Scientist: The target is a family I36 peptidase inhibitor from an unclassified Streptomyces: MGAIALTVATSNTAQATPLQPECSTTGAWGYVYADWYGAASRIDFQMTFSDTKADGHHAAARLVTEDVNGVKKYWPWHKDTNGANNGAVDYNSYATNSSGIFDWGVQVGRFEGSTMLNSCTDWAIA

The starting binder is a nanobody: QVQLVESGGGLVQAGGSLRLSCAASGRTDSILFAGWFRQAPGKEREFVAVVNTGNGRTDYAHSVKGRFTISRDNAKNTVYLQMNSLKPEDTAVYYCAVGVRDSSRRYYLYWGQGTQVTVSS

Co-folded model of the target and the binder:
């Protein structure tokens, strides 16, 4: 092990900050990881979320992004159909924005049909 | 604080080239990325190009890819935008910006004052 194991890594760590926005609300939990290295027009992301309450409602999650002008975009919802405590859902995709992606994160929600009962949001930078 | 000074803008005919420069001074050791943005009259500011200062990764707006090249000179704390094959739709005020990490979860954008690029048909 080198004497500077963390410091050598930090010389190349502008994108290596382990940013993984994550939040829980009643009956739902999730996080997102993205390959973000500064205000780029595209991120590739891996989102994981799960239903944590056996009550007949459903968990869902979506990517959120913010551009250079402070405009937030709430990407499409993805639903957990696995049931409570029966494994998380993984959704891996990409997002693009011609105004750049200056922040990103996850919104996790609990739904009865199409009605959102509660939610939380966490941002990687903010 | 970081101060940014842009130069190199001007009037050019379509098909021409310009090279923009952005010199950074101050606390430049915390810069995560540097980039160029532009704003045409009546439009929102839009992303043009970015370079990560640690690993050198770059990205470009679709409208400029293949025509514009971002590069940097770390010794001079200067980022460049080489603009080739210019079109009238590239007419805008071009802003240099840098992202400076202030904490583990935040960064701040610092903006230059802008330099006008005008491309005549």
């Amino acid at each position: 092990m080198g004497a500077i194991a963390l410091t050598v890594a930090t010389s190349n760590t502008a994108q290596a900050t382990p940013l993984q926005p994550e939040c829980s609300t009643t009956g739902a939990w999730g996080y997102v990881y993205a390959d973000w290295y500064g205000a780029a027009s595209r991120i590739d992301f891996q989102m994981t979320f799960s239903d944590t309450k056996a009550d007949g409602h459903h968990a869902a999650a979506r990517l959120v992004t913010e551009d250079v002008n402070g405009v937030k975009k709430y990407w499409p919802w993805h639903k957990d159909t696995n049931g409570a405590n029966n494994g998380a859902v993984d959704y891996n995709s990409y997002a693009t924005n011609s105004s750049g992606i200056f922040d990103w994160g996850v919104q996790v929600g609990r739904f009865e049909g199409s009605t959102m009962l509660n939610s939380c949001t966490d941002w990687a930078i903010a | 604080q970081v101060q940014l000074v842009e130069s190199g803008g001007g009037l050019v005919q379509a098909g021409g080239s310009l090279r923009l420069s952005c010199a950074a001074s101050g606390r430049t050791d915390s810069i995560l990325f540097a980039g160029w943005f532009r704003q045409a009259p009546g439009k929102e500011r839009e992303f043009v190009a970015v370079v990560n200062t640690g690993n050198g990764r770059t990205d470009y707006a679709h409208s400029v890819k293949g025509r514009f090249t971002i590069s940097r000179d770390n010794a001079k704390n200067t980022v460049y935008l080489q603009m080739n094959s210019l079109k009238p739709e590239d007419t805008a005020v071009y802003y240099c910006a840098v992202g400076v990490r202030d904490s583990s979860r935040r960064y701040y954008l610092y903006w230059g004052q802008g330099t006008q690029v005008t491309v005549s048909s």

Where do they meet?

Colleague: All structures and outcomes here are computed predictions, and none comes from an assay. Numbering is sequential along each chain, without an antibody scheme. The binder's CDR1 and CDR2 loops meet the target loop from Asp35 to Ser41. CDR3 reaches target Trp36, Phe102, Asp122, Trp123 and Ile125, while framework residues cover the area around target Val68, Asn69 and Ser99.

Scientist: The first binder variant changes phenylalanine 33 to glutamine, arginine 105 to tryptophan and tyrosine 107 to phenylalanine. What happens?

Colleague: Originally, Phe33 rests on target Gly38 and Ala39, Arg105 pairs with target Asp122, and Tyr107 touches target Trp36, Phe102 and Ile125. The variant is predicted to bind more weakly. No reliable pose emerges, so the cause stays unclear.

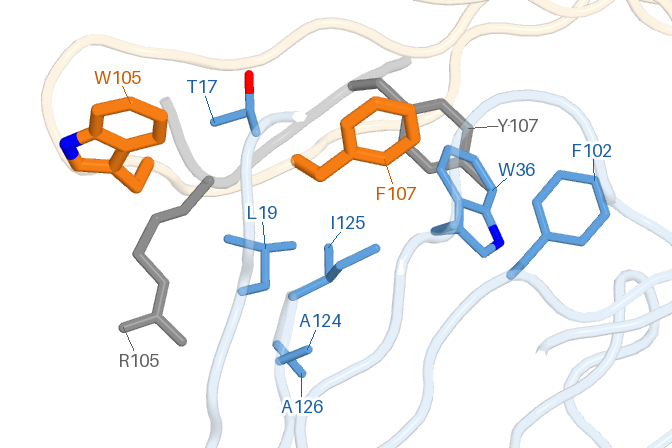
Tyrosine 107 to phenylalanine and arginine 105 to tryptophan, with old side chains gray, new ones orange, and target residues, including Trp36, Phe102 and Ile125, blue. Each close-up shows one of several predicted models, with close polar atoms joined by dashes; the text counts only contacts that most of the models share.

Scientist: What about tyrosine 108 to lysine, at a CDR3 position with no stable target contact?

Colleague: Predicted affinity is higher, making this the best design so far. Lys108 has no lasting contact either, and binder Thr58 loses a backbone hydrogen bond to target Tyr37, so the contacts don't explain the gain.

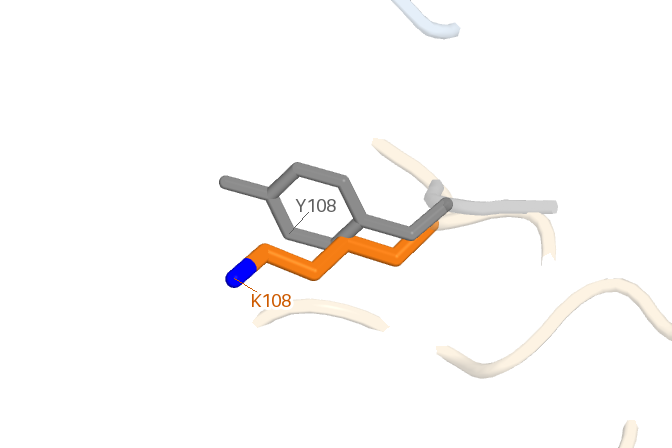
Tyrosine 108 to lysine, with no target residue near enough to draw.

Scientist: Keeping Lys108, what about phenylalanine 33 to serine? The ring now lies against target Trp36 and Gly38.

Colleague: Predicted affinity is about the same, so Phe33 stays. Serine only grazes target Tyr37 and Gly38, but binder Arg101 gains a hydrogen bond to the backbone of target Thr17, which may offset the lost packing.

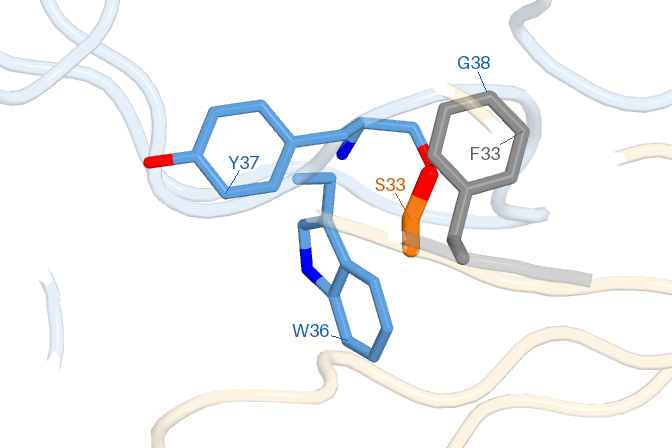
Phenylalanine 33 to serine, beside target Trp36, Tyr37 and Gly38.

Scientist: Next come aspartate 59 to tryptophan, arginine 101 to threonine and arginine 106 to tryptophan, together.

Colleague: Asp59 touches target Tyr37 and Ala40 and hydrogen-bonds to Ser41. Arg101 has no regular partner, and Arg106 leans on target Ile125 and Ala126. Predicted affinity is much lower, with no dependable pose. Tryptophan 59 might crowd the target loop, but its effect isn't isolated.

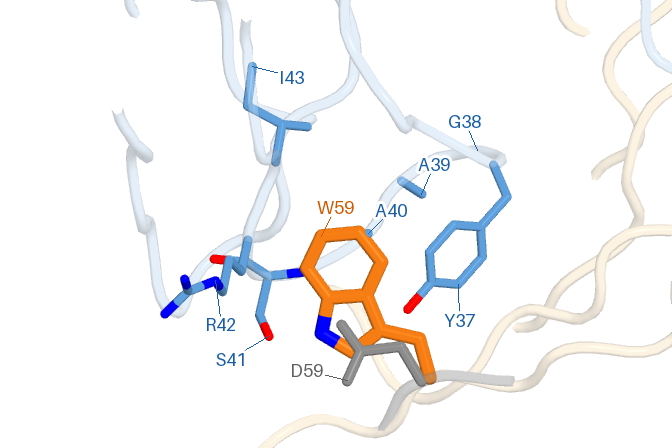
Aspartate 59 to tryptophan, overlaid on the earlier pose beside target Tyr37 through Ile43.

Scientist: In CDR2, Arg57 forms a salt bridge with target Asp35 and lies against Tyr37. What does arginine 57 to leucine do?

Colleague: The variant is predicted to bind about as tightly, and Arg57 stays. Leucine holds neither contact, suggesting they add little net benefit here. A salt bridge can cost as much in lost hydration as it returns.

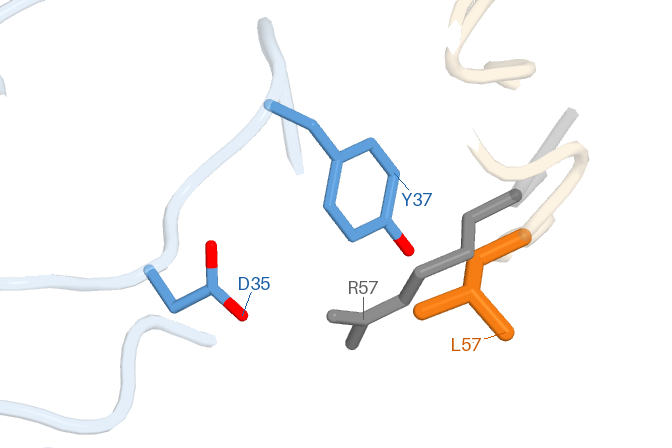
Arginine 57 to leucine, near target Asp35 and Tyr37.

Scientist: And aspartate 59 to glutamine, replacing the hydrogen-bond partner of target Ser41?

Colleague: Predicted affinity hardly changes, so Asp59 remains. In a shifted pose, glutamine hydrogen-bonds to target Tyr37 and the backbones of Ser41 and Arg42, while two framework residues lose contacts. These changes may cancel, and a negative charge seems unnecessary here.

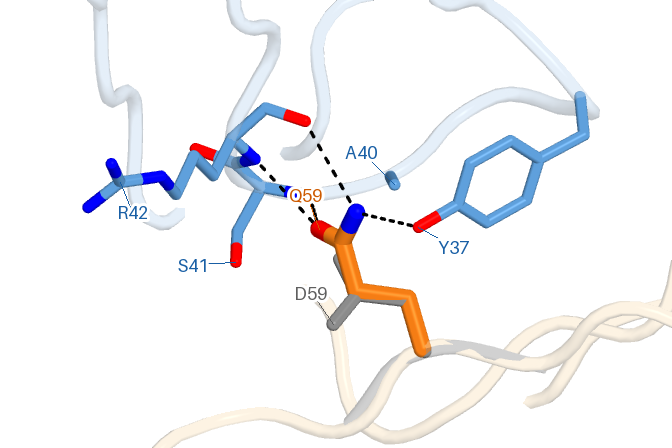
Aspartate 59 to glutamine, with target Tyr37, Ala40, Ser41 and Arg42.

Scientist: Phenylalanine 33 to tyrosine adds a hydroxyl to the ring touching target Trp36 and Gly38. How does that fare?

Colleague: It is predicted to bind more weakly. Tyrosine touches target Gly38 and Ala39 but leaves Trp36. Serine also gives up Trp36, without penalty, so the likelier cost is a partly buried hydroxyl lacking a partner.

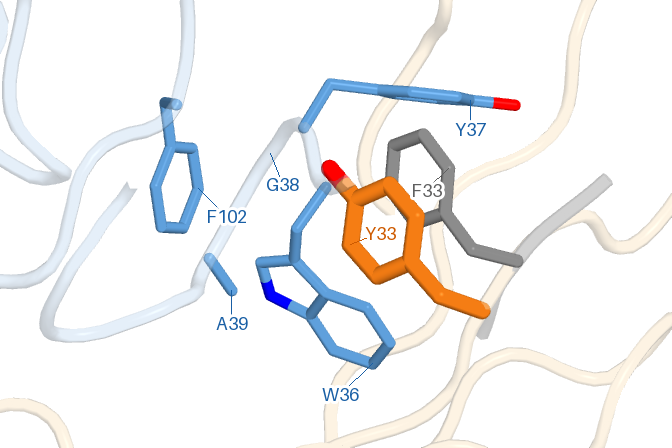
Phenylalanine 33 to tyrosine, beside target Trp36 through Ala39 and Phe102.

Scientist: What about valine 50 to leucine, aspartate 59 to leucine and tyrosine 107 to phenylalanine?

Colleague: Beforehand, Val50 touches target Ala39, Asp59 bonds to target Ser41, and Tyr107 rests on target Trp36 and Ile125. This combination is predicted to bind far more weakly and cannot be placed with confidence. Lost polar groups may matter. Both variants containing Phe107 do poorly, but neither tests it alone.

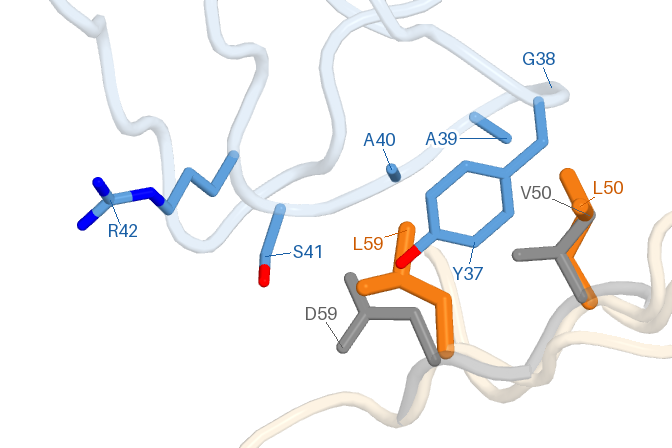
Aspartate 59 to leucine and valine 50 to leucine, overlaid on the earlier pose beside target Tyr37 through Arg42.

Scientist: Another variant combines leucine 32 to glutamine, phenylalanine 33 to tryptophan and arginine 105 to lysine.

Colleague: Leu32 has no stable contact, Phe33 meets target Trp36 and Gly38, and Arg105 pairs with target Asp122. Predicted affinity is higher, and all three mutations carry forward. The pose shifts, with Trp33 spanning target Trp36, Gly38, Ala39 and Phe102. Gln32 remains unengaged, and Lys105 just brushes target Ala124. The broader ring plausibly helps, although the credit can't be divided.

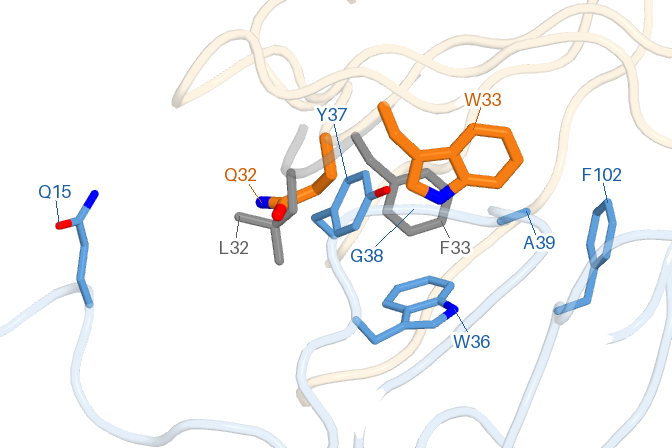
Phenylalanine 33 to tryptophan and leucine 32 to glutamine, with target Trp36 through Ala39 and Phe102.

Scientist: On that design, what does arginine 57 to tyrosine do? Arginine still contacts target Asp35 and Tyr37.

Colleague: Predicted affinity is lower. Tyrosine keeps touching target Tyr37 but loses the salt bridge, and binder Asn52 and Asp59 lose their packing against Tyr37 as the pose moves. Since leucine was tolerated in the earlier design, this rearrangement may matter more than the charge.

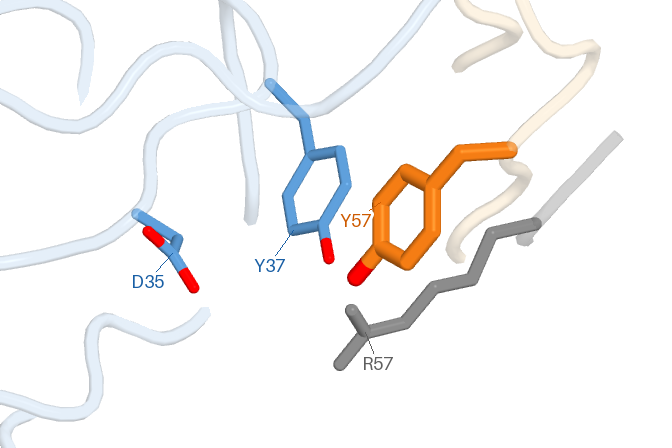
Arginine 57 to tyrosine, near target Asp35 and Tyr37.

Scientist: And arginine 57 to proline, starting from those same contacts?

Colleague: That variant is also predicted to bind more weakly. Proline touches target Tyr37, but the pose shifts, separating binder Val50 from target Ala40 and binder Asp59 from target Tyr37. The tyrosine variant shares both losses, again suggesting disturbed CDR2 packing.

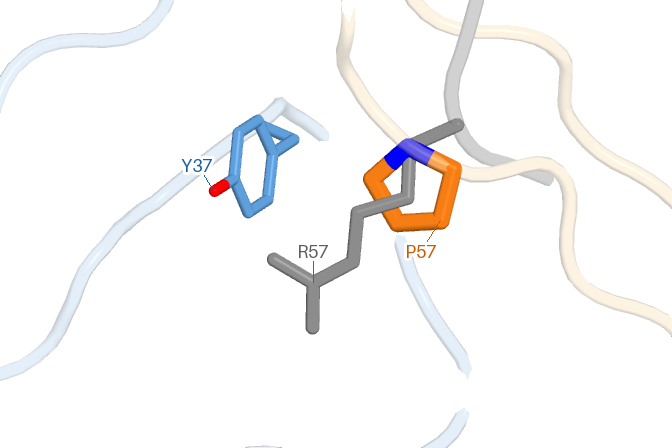
Arginine 57 to proline, beside target Tyr37.

Scientist: What about tryptophan 33 to proline, replacing the ring that spans target Trp36, Gly38, Ala39 and Phe102?

Colleague: Predicted affinity is far lower. Proline reaches only target Trp36 and Gly38, and in the altered pose binder Asn52 loses its hydrogen bond to the target Tyr37 backbone. Small serine could replace phenylalanine earlier, so proline's backbone constraint may add to the cost of losing the ring.

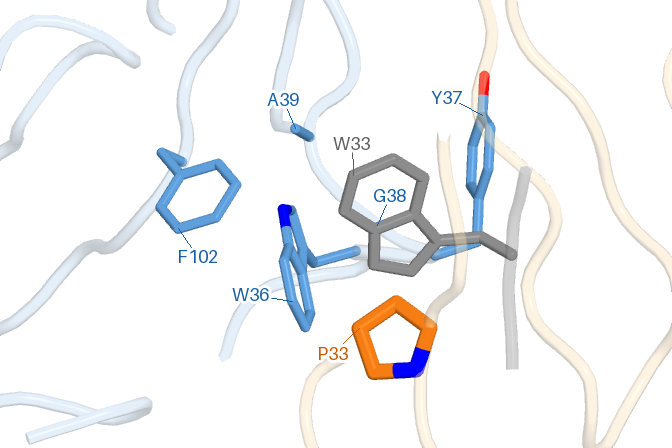
Tryptophan 33 to proline, with target Trp36 through Ala39 and Phe102.

Scientist: In CDR3, Arg106 now only skims target Ile125. What does arginine 106 to aspartate do?

Colleague: The variant is predicted to bind more tightly and becomes the best design so far. Asp106 has no lasting target contact, but the pose shifts, and binder Lys105 gains a salt bridge to target Asp122 and a hydrogen bond to the Trp123 backbone. Reversing the neighboring charge may help position that lysine.

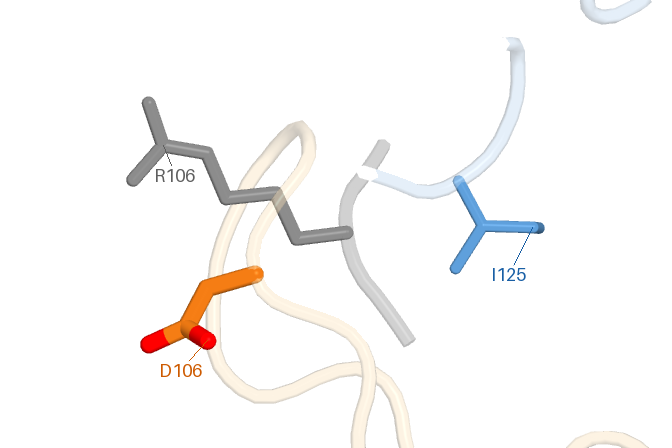
Arginine 106 to aspartate, near target Ile125.

Scientist: With Asp106 kept, what about valine 50 to phenylalanine, threonine 58 to lysine and lysine 105 to leucine?

Colleague: Val50 sits against target Gly38 and Ala40, Thr58 grazes target Tyr37, and Lys105 holds target Asp122 and Trp123. Predicted affinity is much lower. The pose moves, Phe50 adds contact with target Tyr37, and neither Lys58 nor Leu105 engages steadily. Lost lysine bonds, crowding at position 50, or both could be responsible.

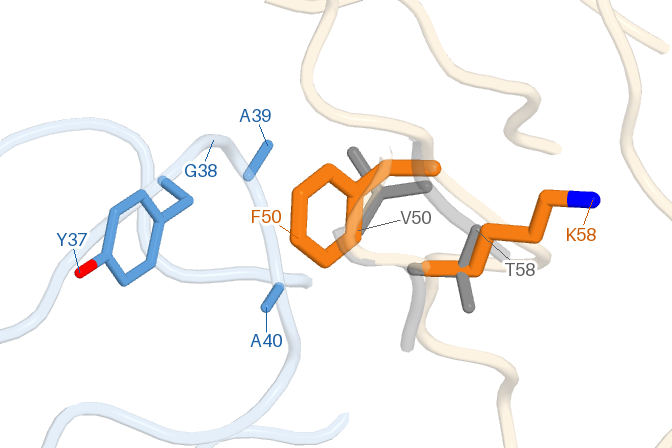
Valine 50 to phenylalanine and threonine 58 to lysine, beside target Tyr37 through Ala40.

Scientist: How about aspartate 29 to serine, at a CDR1 position without a stable target partner?

Colleague: Predicted affinity is essentially unchanged, and Asp29 stays. Serine finds no partner either. The pose shifts and binder Lys105 loses its salt bridge to target Asp122, which cautions against treating that bridge as essential.

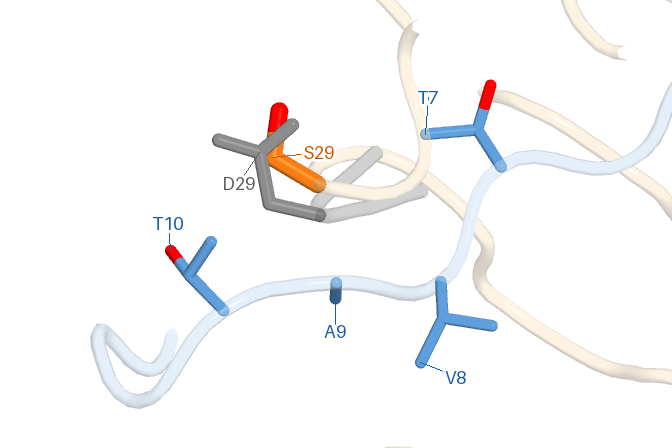
Aspartate 29 to serine, with target Thr7 through Thr10.

Scientist: In CDR2, Asn52 rests against target Tyr37 and hydrogen-bonds to its backbone. What does asparagine 52 to tyrosine do?

Colleague: The variant is predicted to bind far more weakly. Tyrosine touches target Tyr37 and Gly38 and bonds to the Ala39 backbone instead. Binder Trp33 loses target Trp36, and binder Val50 loses target Gly38. The larger ring probably disrupts a close fit around this loop.

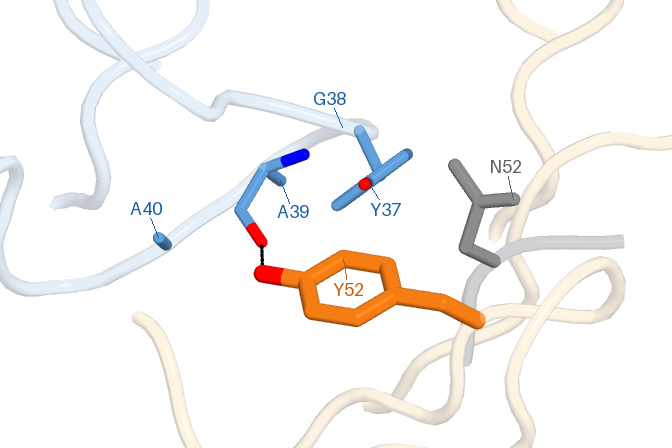
Asparagine 52 to tyrosine, beside target Tyr37 through Ala40.

Scientist: And asparagine 52 to tryptophan, replacing that same partner of target Tyr37?

Colleague: Again, predicted affinity is much lower. Tryptophan touches target Tyr37 and bonds to the Ala39 backbone, and the shifted pose loses the same contacts from binder Trp33 and Val50. Added framework packing apparently cannot compensate for bulk here.

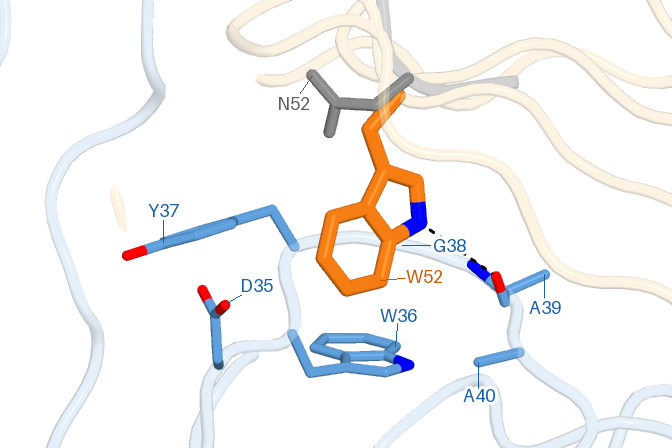
Asparagine 52 to tryptophan, beside target Asp35 through Ala40.

Scientist: Which design is best overall?

Colleague: The one carrying Gln32, Trp33, Lys105, Asp106 and Lys108: QVQLVESGGGLVQAGGSLRLSCAASGRTDSIQWAGWFRQAPGKEREFVAVVNTGNGRTDYAHSVKGRFTISRDNAKNTVYLQMNSLKPEDTAVYYCAVGVRDSSKDYKLYWGQGTQVTVSS

It is predicted to bind far more tightly than the starting nanobody, with moderate confidence in the modelled interface.

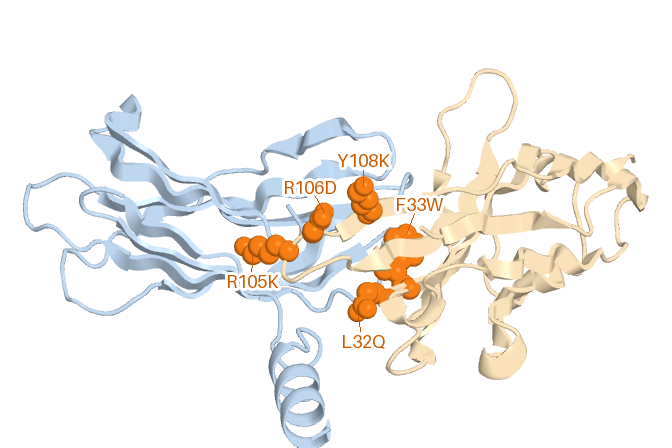
The final complex, with the target pale blue, the binder pale orange, and side chains differing from the start as orange spheres.

Scientist: So what does this target want from a binder?

Colleague: The predictions favor a close fit around target Trp36 through Ala40. On the binder, that means a broad aromatic tryptophan at 33 and a compact hydrogen-bonding asparagine at 52. It probably also means a small hydrophobic residue at 50 and a polar one, aspartate or glutamine, at 59. Arginine suits 57, though leucine is tolerated in an earlier design.

Binder Phe47 also covers that loop, while Phe37, Tyr107, Leu109 and Trp111 supply hydrophobic packing around target Val68 and Phe102, though none is tested alone. In CDR3, the predictions favor Asp106 and Lys108, even without steady target contacts, alongside a lysine at 105 that can reach target Asp122 and Trp123.

They disfavor large aromatics at 52, and proline or tyrosine at 33 or 57. Hydrophobic replacements at 59 or 105 and extra bulk at 50 also look risky, although that evidence comes only from combined mutations.